The target is a type II toxin-antitoxin system RatA family toxin from Parvularculaceae.

Target sequence: MRTRISRGYGPRARPHRALSEVTSRRTQTIVPYSAEEMFDLVADVEKYPEFLPHCLALRVTSERLVEGSGALEADMIVAYGAFRERFRTRVDLDRPARRIDVDYVEGPFRRLRTHWRFHELPDGSEIDFVIDFEFRSLILQAAASSVFERLFARMSDAFVKRAHAVHGGPPSR

Starting binder sequence: MLKNIIIFIVQFIIMAKAYEEAEKSGSPEGFKVFERIVDILEESSDEKALEKAASLLRKELEENS

Folding the sequences together gives this model.
Amino acid sequence: MRTRISRGYGPRARPHRALSEVTSRRTQTIVPYSAEEMFDLVADVEKYPEFLPHCLALRVTSERLVEGSGALEADMIVAYGAFRERFRTRVDLDRPARRIDVDYVEGPFRRLRTHWRFHELPDGSEIDFVIDFEFRSLILQAAASSVFERLFARMSDAFVKRAHAVHGGPPSR
Amino acid sequence: MLKNIIIFIVQFIIMAKAYEEAEKSGSPEGFKVFERIVDILEESSDEKALEKAASLLRKELEENS
Repeated sequence: MRTRISRGYGPRARPHRALSEVTSRRTQTIVPYSAEEMFDLVADVEKYPEFLPHCLALRVTSERLVEGSGALEADMIVAYGAFRERFRTRVDLDRPARRIDVDYVEGPFRRLRTHWRFHELPDGSEIDFVIDFEFRSLILQAAASSVFERLFARMSDAFVKRAHAVHGGPPSR
Repeated sequence: MLKNIIIFIVQFIIMAKAYEEAEKSGSPEGFKVFERIVDILEESSDEKALEKAASLLRKELEENS
């Protein structure tokens, strides 16, 4: 029943409202890197083609940042098989709050957003991640939700091992 | 985690394009291809699954062009 929509404010707005118009999922992951290190990794979008499979290219087209906070827009090209797809990202960065919000636009979705929060811990950080997605079709919404759940269920148990590989392994000290 | 987001975006685009082709054709065969693609992506997120799904999509686009 966590579909959203029952927020405890009464049923005045819900008698026939489609409950699956937006899917929102949250994950929390602990990593052995500081909150600032993880913020920087996610914020440095120009580096994505260097280490993210399927991210063929990314070009920042607009940038208004002061000390790592503000907004930027970038064009991203993803590749799969013989296909290439371009879409745009709008990124809001708030370094003091350790917060990043990304809006993926001009793609085949009505809404695709990610929300990143980085919380400092004594031995690393906690990454709080939310993804919201919405399609024009309920059939696509159900398929995307199912595929997303299976992707994250398979990967969650191996996440620590993978984070070490991505960040160059454990510190030498 | 960033990798998983990119993988999901790729899966997402493949499914959306297959569904769009099924709607354009209006044929049961097109929707069966879409359903097959969803099944593949639900079973695995590895590169072989992505390649297989993309291959089915390309074949469908060629047959409907």

All structures and effects on binding described here came from prediction, not from laboratory measurement.

## Design 1

The binder received I9K, Q11Y and Y19L. I9 had rested against target F87, Y104 and L112, Q11 met target V147, and Y19 touched target I139 and hydrogen-bonded to S137. Predicted binding was sharply reduced, and the binder could not be placed reliably. Putting lysine among hydrophobic side chains was a plausible cause, though the swaps were not separated.

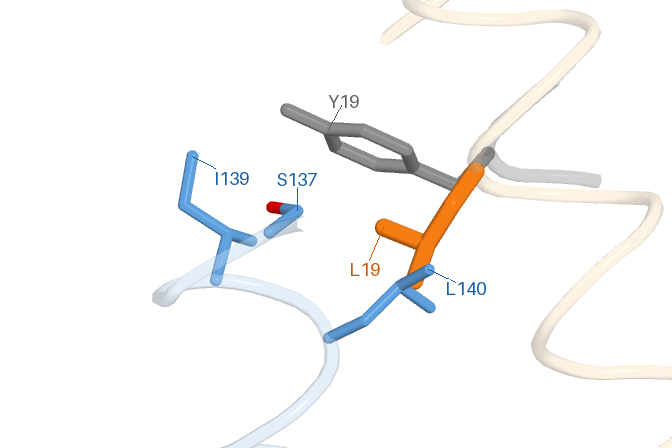
Y19L laid onto the earlier pose near target S137, I139 and L140, with the old side chain gray, the new one orange and target residues blue. Only one of the repeated predictions is pictured each time, with dashes for its possible hydrogen bonds; the text goes by what most predictions agree on, which may be fewer bonds.

## Design 2

Q11Y and Y19L were combined with F8L and I13L. F8 had contacted target I131, F133 and F148, while I13 lay against target Y80, E85, F87 and P108. This design underperformed the starting binder in silico. Its pose was also uncertain, which cast some suspicion on the swaps shared with design 1.

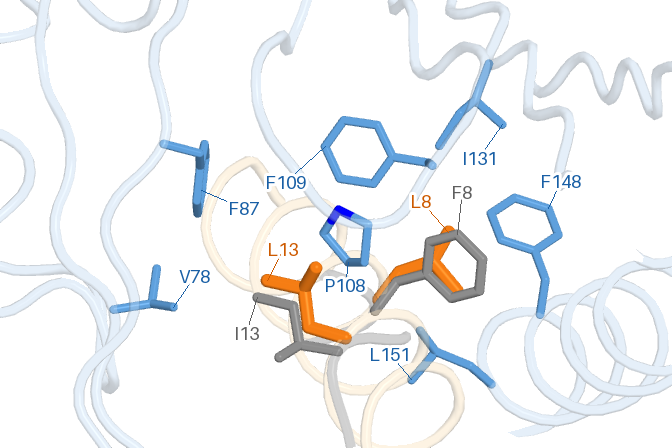
F8L and I13L laid onto the earlier pose, among target V78, F87, P108, F109, I131, F148 and L151.

## Design 3

The swaps were I6P, K17R, S44E and S45V. I6 had touched target L52, K17 formed a salt bridge with target E85, and both loop serines grazed target R154. Predicted binding was essentially unchanged, so the starting binder remained the current lead. P6 kept the L52 contact, R17 kept the bridge, and V45 reached target R150, L151 and R154. Proline usually strains a helix, so gains and losses may have cancelled.

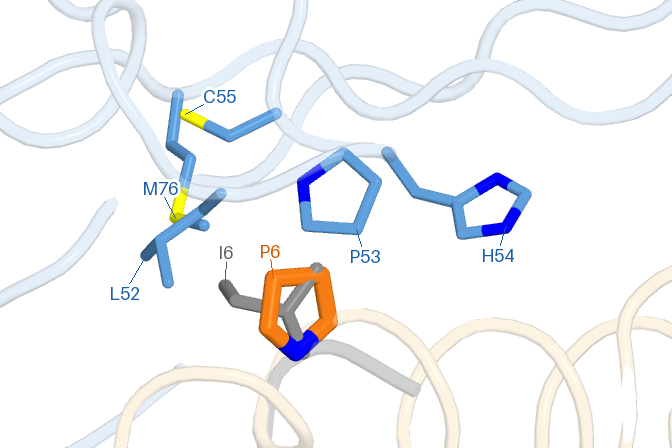
I6P beside target L52, P53, H54, C55 and M76.

## Design 4

This design carried L2M, F8W, L57F and R58F. L2 had nestled among target Y48, F51, L52 and W116, F8 sat by target I131, F133 and F148, and L57 and R58 flanked target F83. The calculation disfavored it. W8 added target L112, but M2 moved away to target A158 and K161, and F57 lost its hold on F83. Dislodging the binder's N-terminus probably outweighed any benefit from the larger rings.

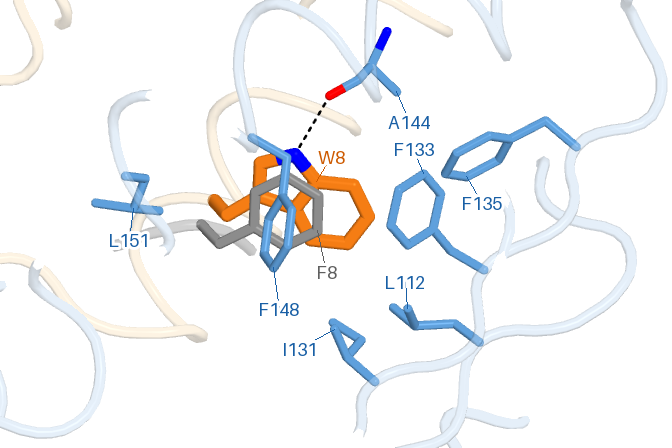
F8W among target L112, I131, F133, F135, A144, F148 and L151.

## Design 5

F8Q, K17F, Y19F and L50Y came together. They replaced the ring facing target F148, the partners of target E85 and S137, and a leucine lying against target H54. The set was predicted to diminish binding severely, and no dependable pose emerged. A polar amide in a hydrophobic site and the removal of a salt bridge were both likely liabilities.

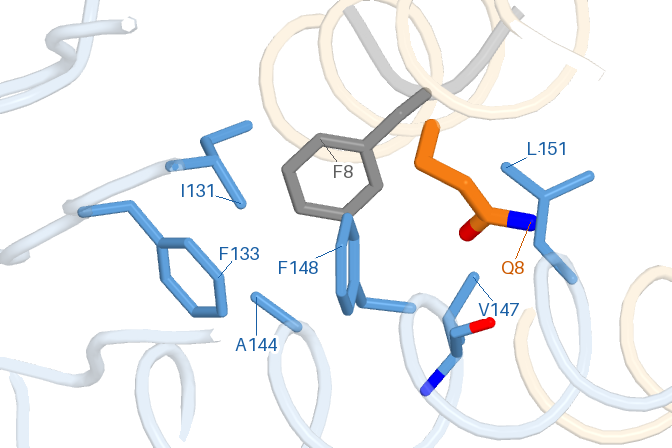
F8Q laid onto the earlier pose, near target I131, F133, A144, V147, F148 and L151.

## Design 6

K17R was made alone, at the lysine paired with target E85. Predicted binding improved, and this became the current lead. Arginine kept the salt bridge while the pose shifted: binder L2 gained target L41 and lost L52, and binder K3 moved from target P53 to F51. The broader guanidinium group may have engaged E85 more comfortably. The gain also suggested that the other swaps in design 3 had together offset a useful one.

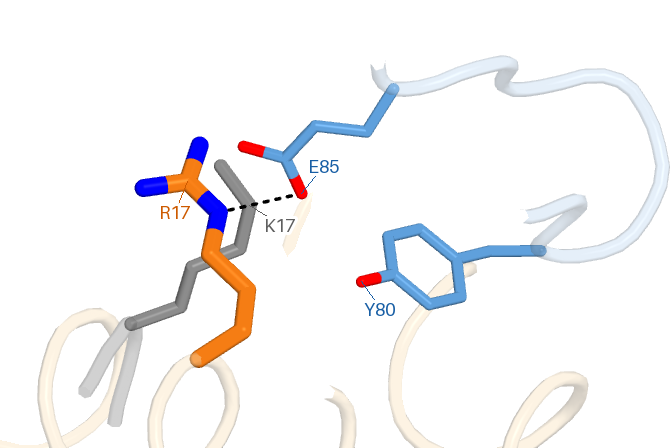
K17R next to target Y80 and E85.

## Design 7

The current lead received L2H, I9Q, E23K and L61F. L2 had been surrounded by target L41, V42, Y48, F51 and W116, and I9 touched target Y104. E23 skimmed target S137 and I139, and L61 met target Y80 and F83. The design underperformed badly in silico and had no trustworthy placement. As in design 1, polar side chains at hydrophobic positions of the first helix seemed the likeliest problem.

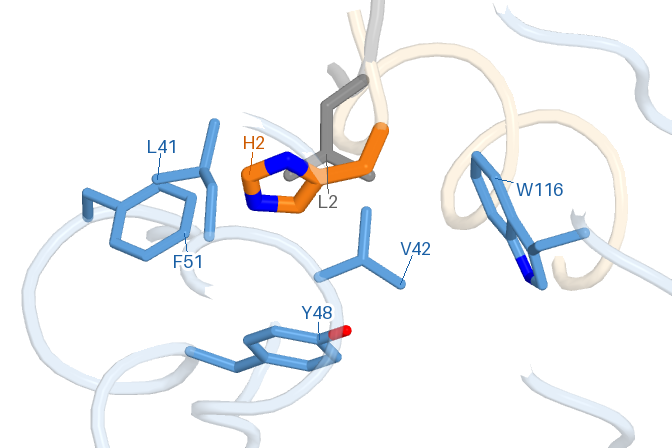
L2H among target L41, V42, Y48, F51 and W116.

## Design 8

The swaps were I6M, F8L and S44Q. In the current lead, I6 touched target Y48 and F51, F8 met target F148, L151, F152 and M155, and S44 grazed target R154. The calculation favored the trio, and all were carried forward.

The pose shifted again. M6 extended to target L52, H54, C55 and V78, L8 retained F148 and L151, and Q44 stayed peripheral. Flexible methionine may have filled space that branched isoleucine could not, although no swap was isolated. Evidently position 8 did not require an aromatic ring.

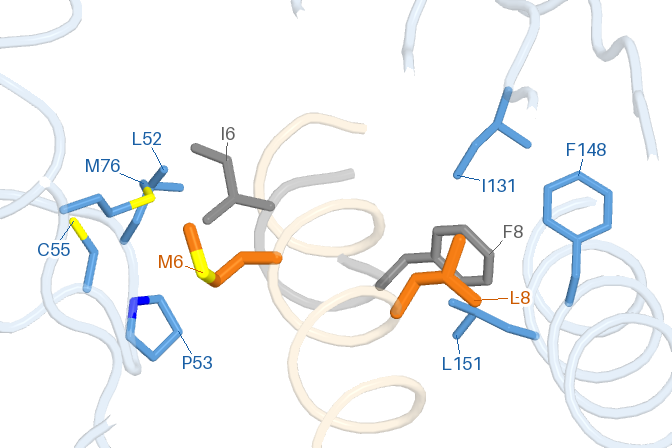
I6M and F8L with target L52, P53, C55, M76, I131, F148 and L151.

## Design 9

N4M, I5L, I13L and L41F were introduced into the binder. N4 had faced target L151 and M155, I5 target W116 and F129, and I13 target Y80, E85, F87 and P108. Binder L41 only brushed target V147. This combination was predicted to boost binding and became the current lead.

M4 offered the same partners a nonpolar side chain, L5 moved to target T114, and L13 exchanged F87 for V78. F41 settled against V147, and its backbone hydrogen-bonded to target R154. Better hydrophobic coverage from positions 4 and 41 was a reasonable explanation for the joint gain.

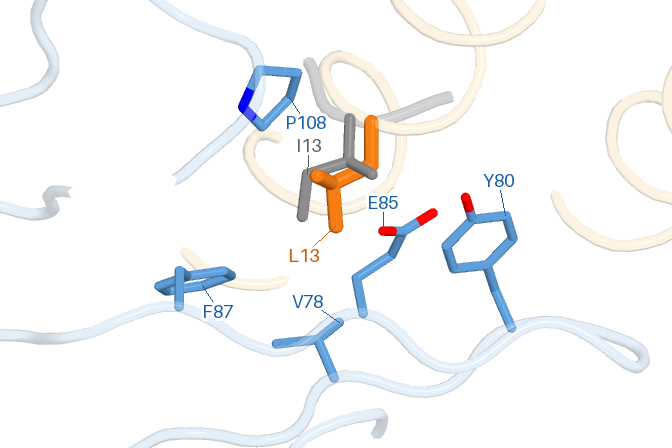
I13L near target V78, Y80, E85, F87 and P108.

## Design 10

Next came E42V, S45A and R58W. E42 had formed a salt bridge with target R7, a hydrogen bond to S146 and a backbone bond to R154. S45 also bonded to target R154, and R58 leaned on target F83. Predicted binding was reduced. W58 added target A82, but V42 showed only a backbone bond to target R150, and A45 lacked a hydroxyl for R154. Dismantling this polar network probably cost more than tryptophan returned.

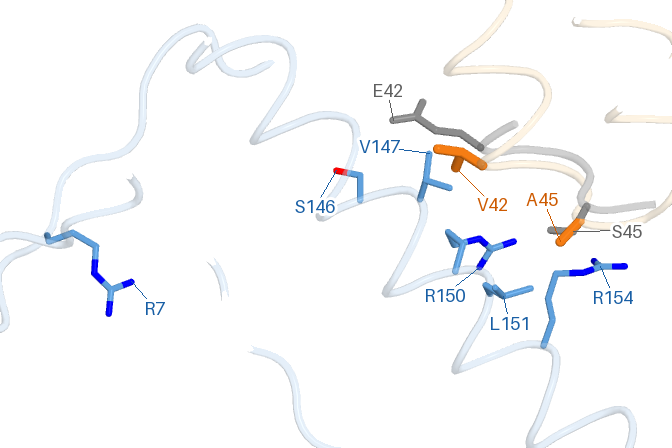
E42V and S45A near target R7, S146, V147, R150, L151 and R154.

## Design 11

This design combined L2K, L5M, R17E and F41L. L2 had occupied the site lined by target Y48, F51, L52 and W116, L5 touched target T114, R17 paired with target E85, and F41 contacted target V147 and R154. The calculation strongly disfavored it.

E17 now put a negative charge beside E85. K2 bonded to the backbone of target L41, but its surroundings were hydrophobic. M5 made only glancing contact, and binder L41 lost the R154 bond. Repulsion and charge burial were the most plausible penalties.

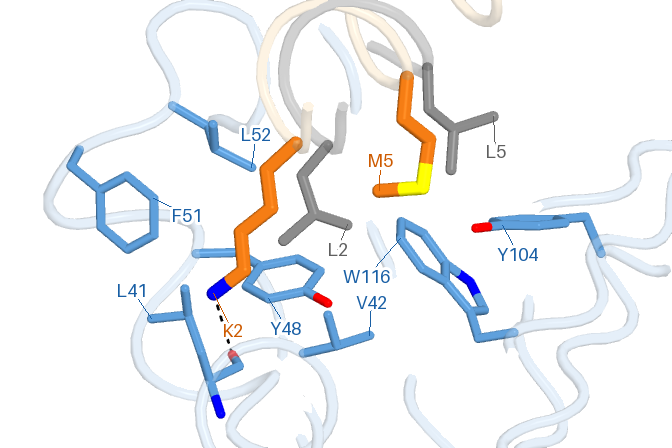
L2K and L5M with target L41, V42, Y48, F51, L52, Y104 and W116.

## Design 12

The swaps were K3I, M6W, V10D and Y19F. K3 had touched target P53, M6 reached target L52, H54, C55, M76 and V78, and V10 met target H54 and Y80. Y19 hydrogen-bonded to target S137. Predicted binding fell steeply.

I3 kept P53 and W6 made extensive contacts, but D10 had little purchase on its neighbors, and F19 lost the hydrogen bond. An aspartate in this largely nonpolar spot was the chief suspect, possibly compounded by tryptophan's bulk.

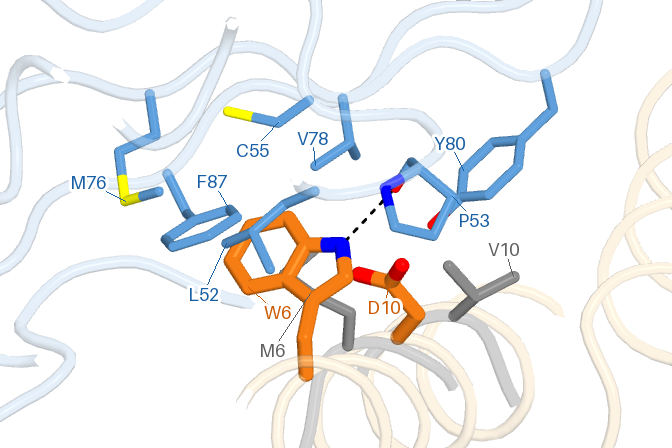
M6W and V10D among target L52, P53, C55, M76, V78, Y80 and F87.

## Design 13

I7L, L13E and R17I were tested together. I7 had contacted target L151, L13 lay against target V78, Y80, E85 and P108, and R17 bridged to E85. The result greatly underperformed the current lead in silico. L7 drifted off L151, I17 touched E85 without pairing its charge, and E13 brought another carboxylate close to it. Echoing design 11, the target's acid probably suffered from both losing its partner and gaining a like charge.

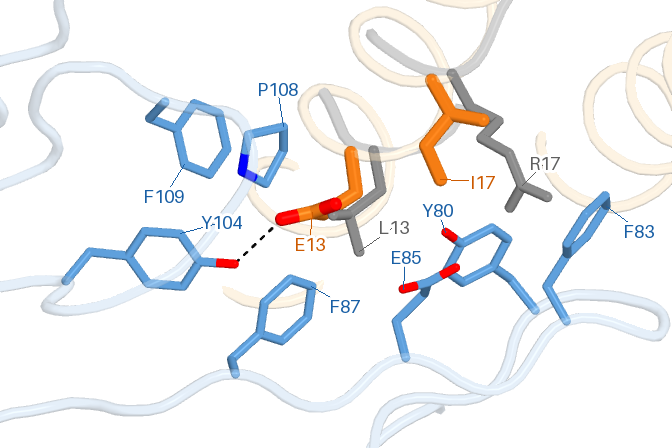
L13E and R17I near target Y80, F83, E85, F87, Y104, P108 and F109.

## Design 14

The single swap E20K changed a residue with no persistent target contact. The calculation was indifferent, and the current lead was kept. K20 found no partner either, which likely explained why this charge reversal mattered so little, only a helical turn from R17.

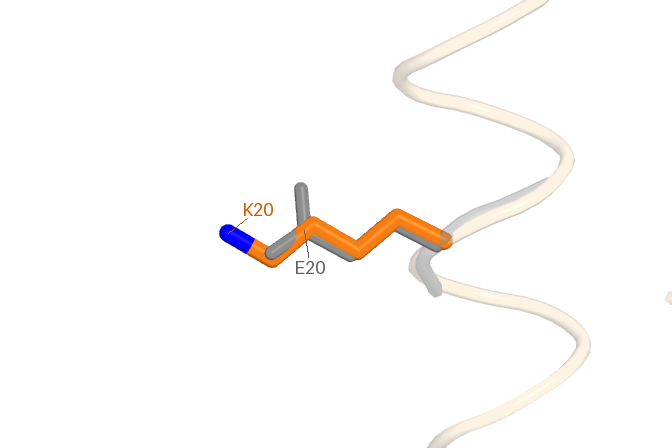
E20K, with no target residue close enough to be drawn.

## Design 15

This design carried A16N, D39E, F41I and S45T. A16 had sat against target P108, D39 grazed target R7, F41 touched target V147, and both the F41 backbone and S45 bonded to target R154. The swaps were predicted to diminish binding.

N16 loosened from P108, E39 had no lasting partner, I41 kept V147, and T45 turned to target L151. Binder positions 41, 42, 43 and 45 all lost their bonds to R154, again pointing to that arginine as a likely anchor.

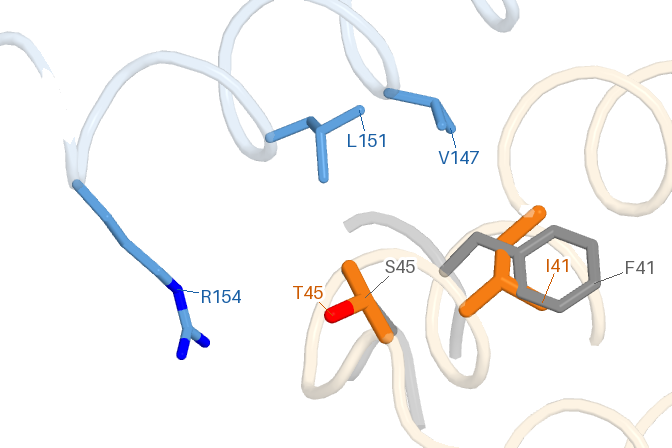
S45T and F41I beside target V147, L151 and R154.

## Design 16

The swaps were K3H, I9L, L13I and L61I. K3 had touched target P53, I9 target F87, Y104 and L112, L13 the patch around target Y80, and L61 target F83. The design outperformed the current lead in silico and replaced it.

H3, I61 and the restored I13 kept the same partners, while L9 held F87 and reached target F109. Elsewhere, binder M4 gained target F152, and binder F12 gained target L112. Subtle repacking may have seated the first helix better, with no single swap clearly responsible.

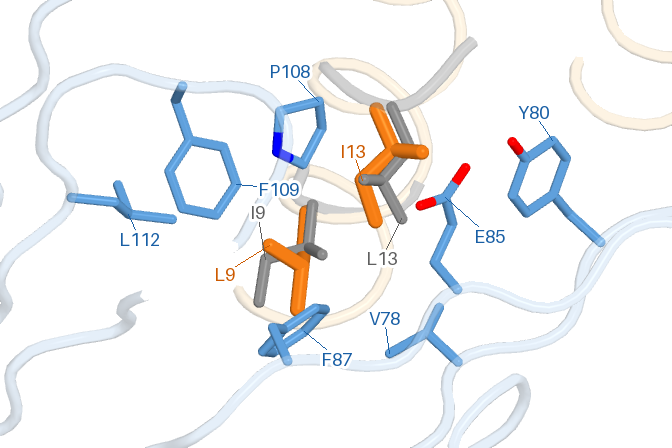
L13I and I9L with target V78, Y80, E85, F87, P108, F109 and L112.

## Design 17

F34H alone altered a second-helix residue that had rested on target L140. Predicted binding was reduced. H34 only skimmed target I139, L140 and A143, and binder M4 and L5 lost contacts farther away. The smaller, more polar ring probably covered this hydrophobic patch less well.

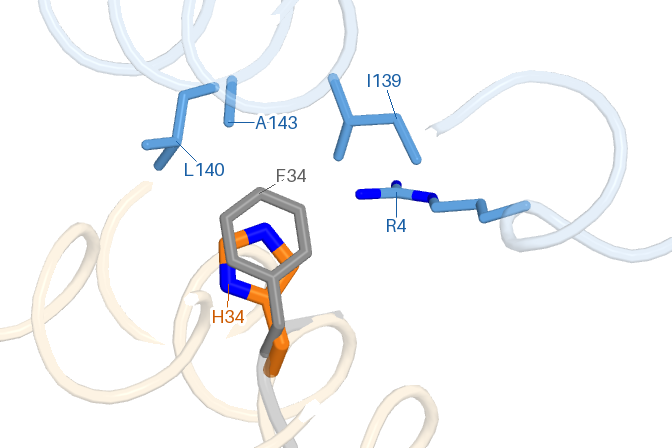
F34H near target R4, I139, L140 and A143.

## Design 18

L2M, A16K, F34W and E42L came together. L2 had filled the site around target Y48 and W116, A16 met target P108 and F135, F34 touched target L140, and E42 bonded to target S146, R150 and R154. The calculation disfavored the design by a wide margin.

M2 lost target L41, V42 and F51, while K16 brought a charge against P108 and L140. W34 slid to target I139 and A143, and L42 lost the bonds to S146 and R154. Several penalties probably accumulated.

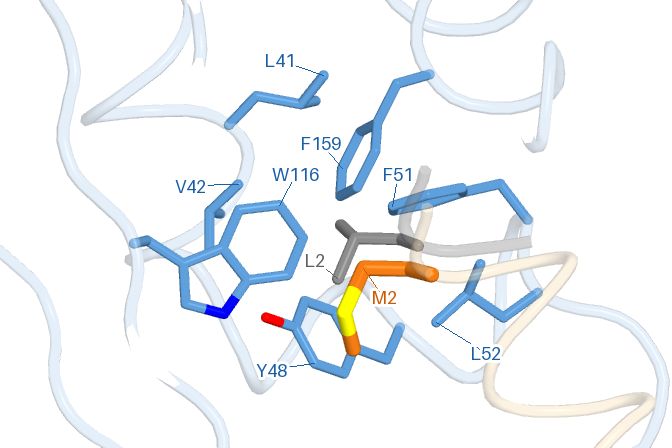
L2M among target L41, V42, Y48, F51, L52, W116 and F159.

## The best design and what the target wants

Design 16 was the best overall, with a confidently modelled interface and greatly improved predicted binding over the start. It retained K3H, N4M, I5L, I6M, F8L, I9L, K17R, L41F, S44Q and L61I.

Final binder sequence: MLHMLMILLVQFIIMARAYEEAEKSGSPEGFKVFERIVDIFEEQSDEKALEKAASLLRKEIEENS

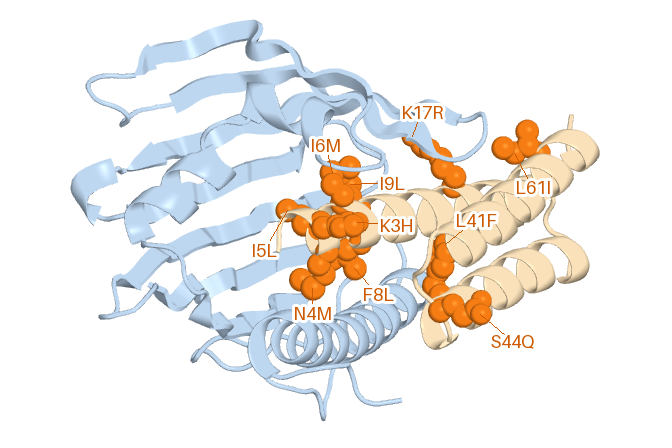
The final complex, with the target pale blue, the binder pale orange and side chains that differ from the start as orange spheres.

The predictions favored a largely hydrophobic first helix. Binder L2 suited the site around target Y48 and W116, and M6 reached toward target C55 and M76. Aliphatic residues at 4, 8, 9, 10 and 13, together with the untested F12, covered much of the remaining surface. Designs placing polar or charged residues at 2, 8, 9, 10, 13 or 16 were disfavored, although always in combination with other swaps.

The clearest individual preferences were arginine over lysine at binder 17, opposite target E85, and phenylalanine over histidine at 34, against target L140. The calculation also favored keeping Y19 near target S137 and I139, F41 against target V147, and E42 and S45 in the hydrogen-bond network around target S146, R150 and R154. The third helix covered target H54 and F83, and designs adding aromatic bulk there brought no predicted gain. On this evidence, a binder should avoid burying charge, placing acids beside target E85 or giving up the bonds to target R154.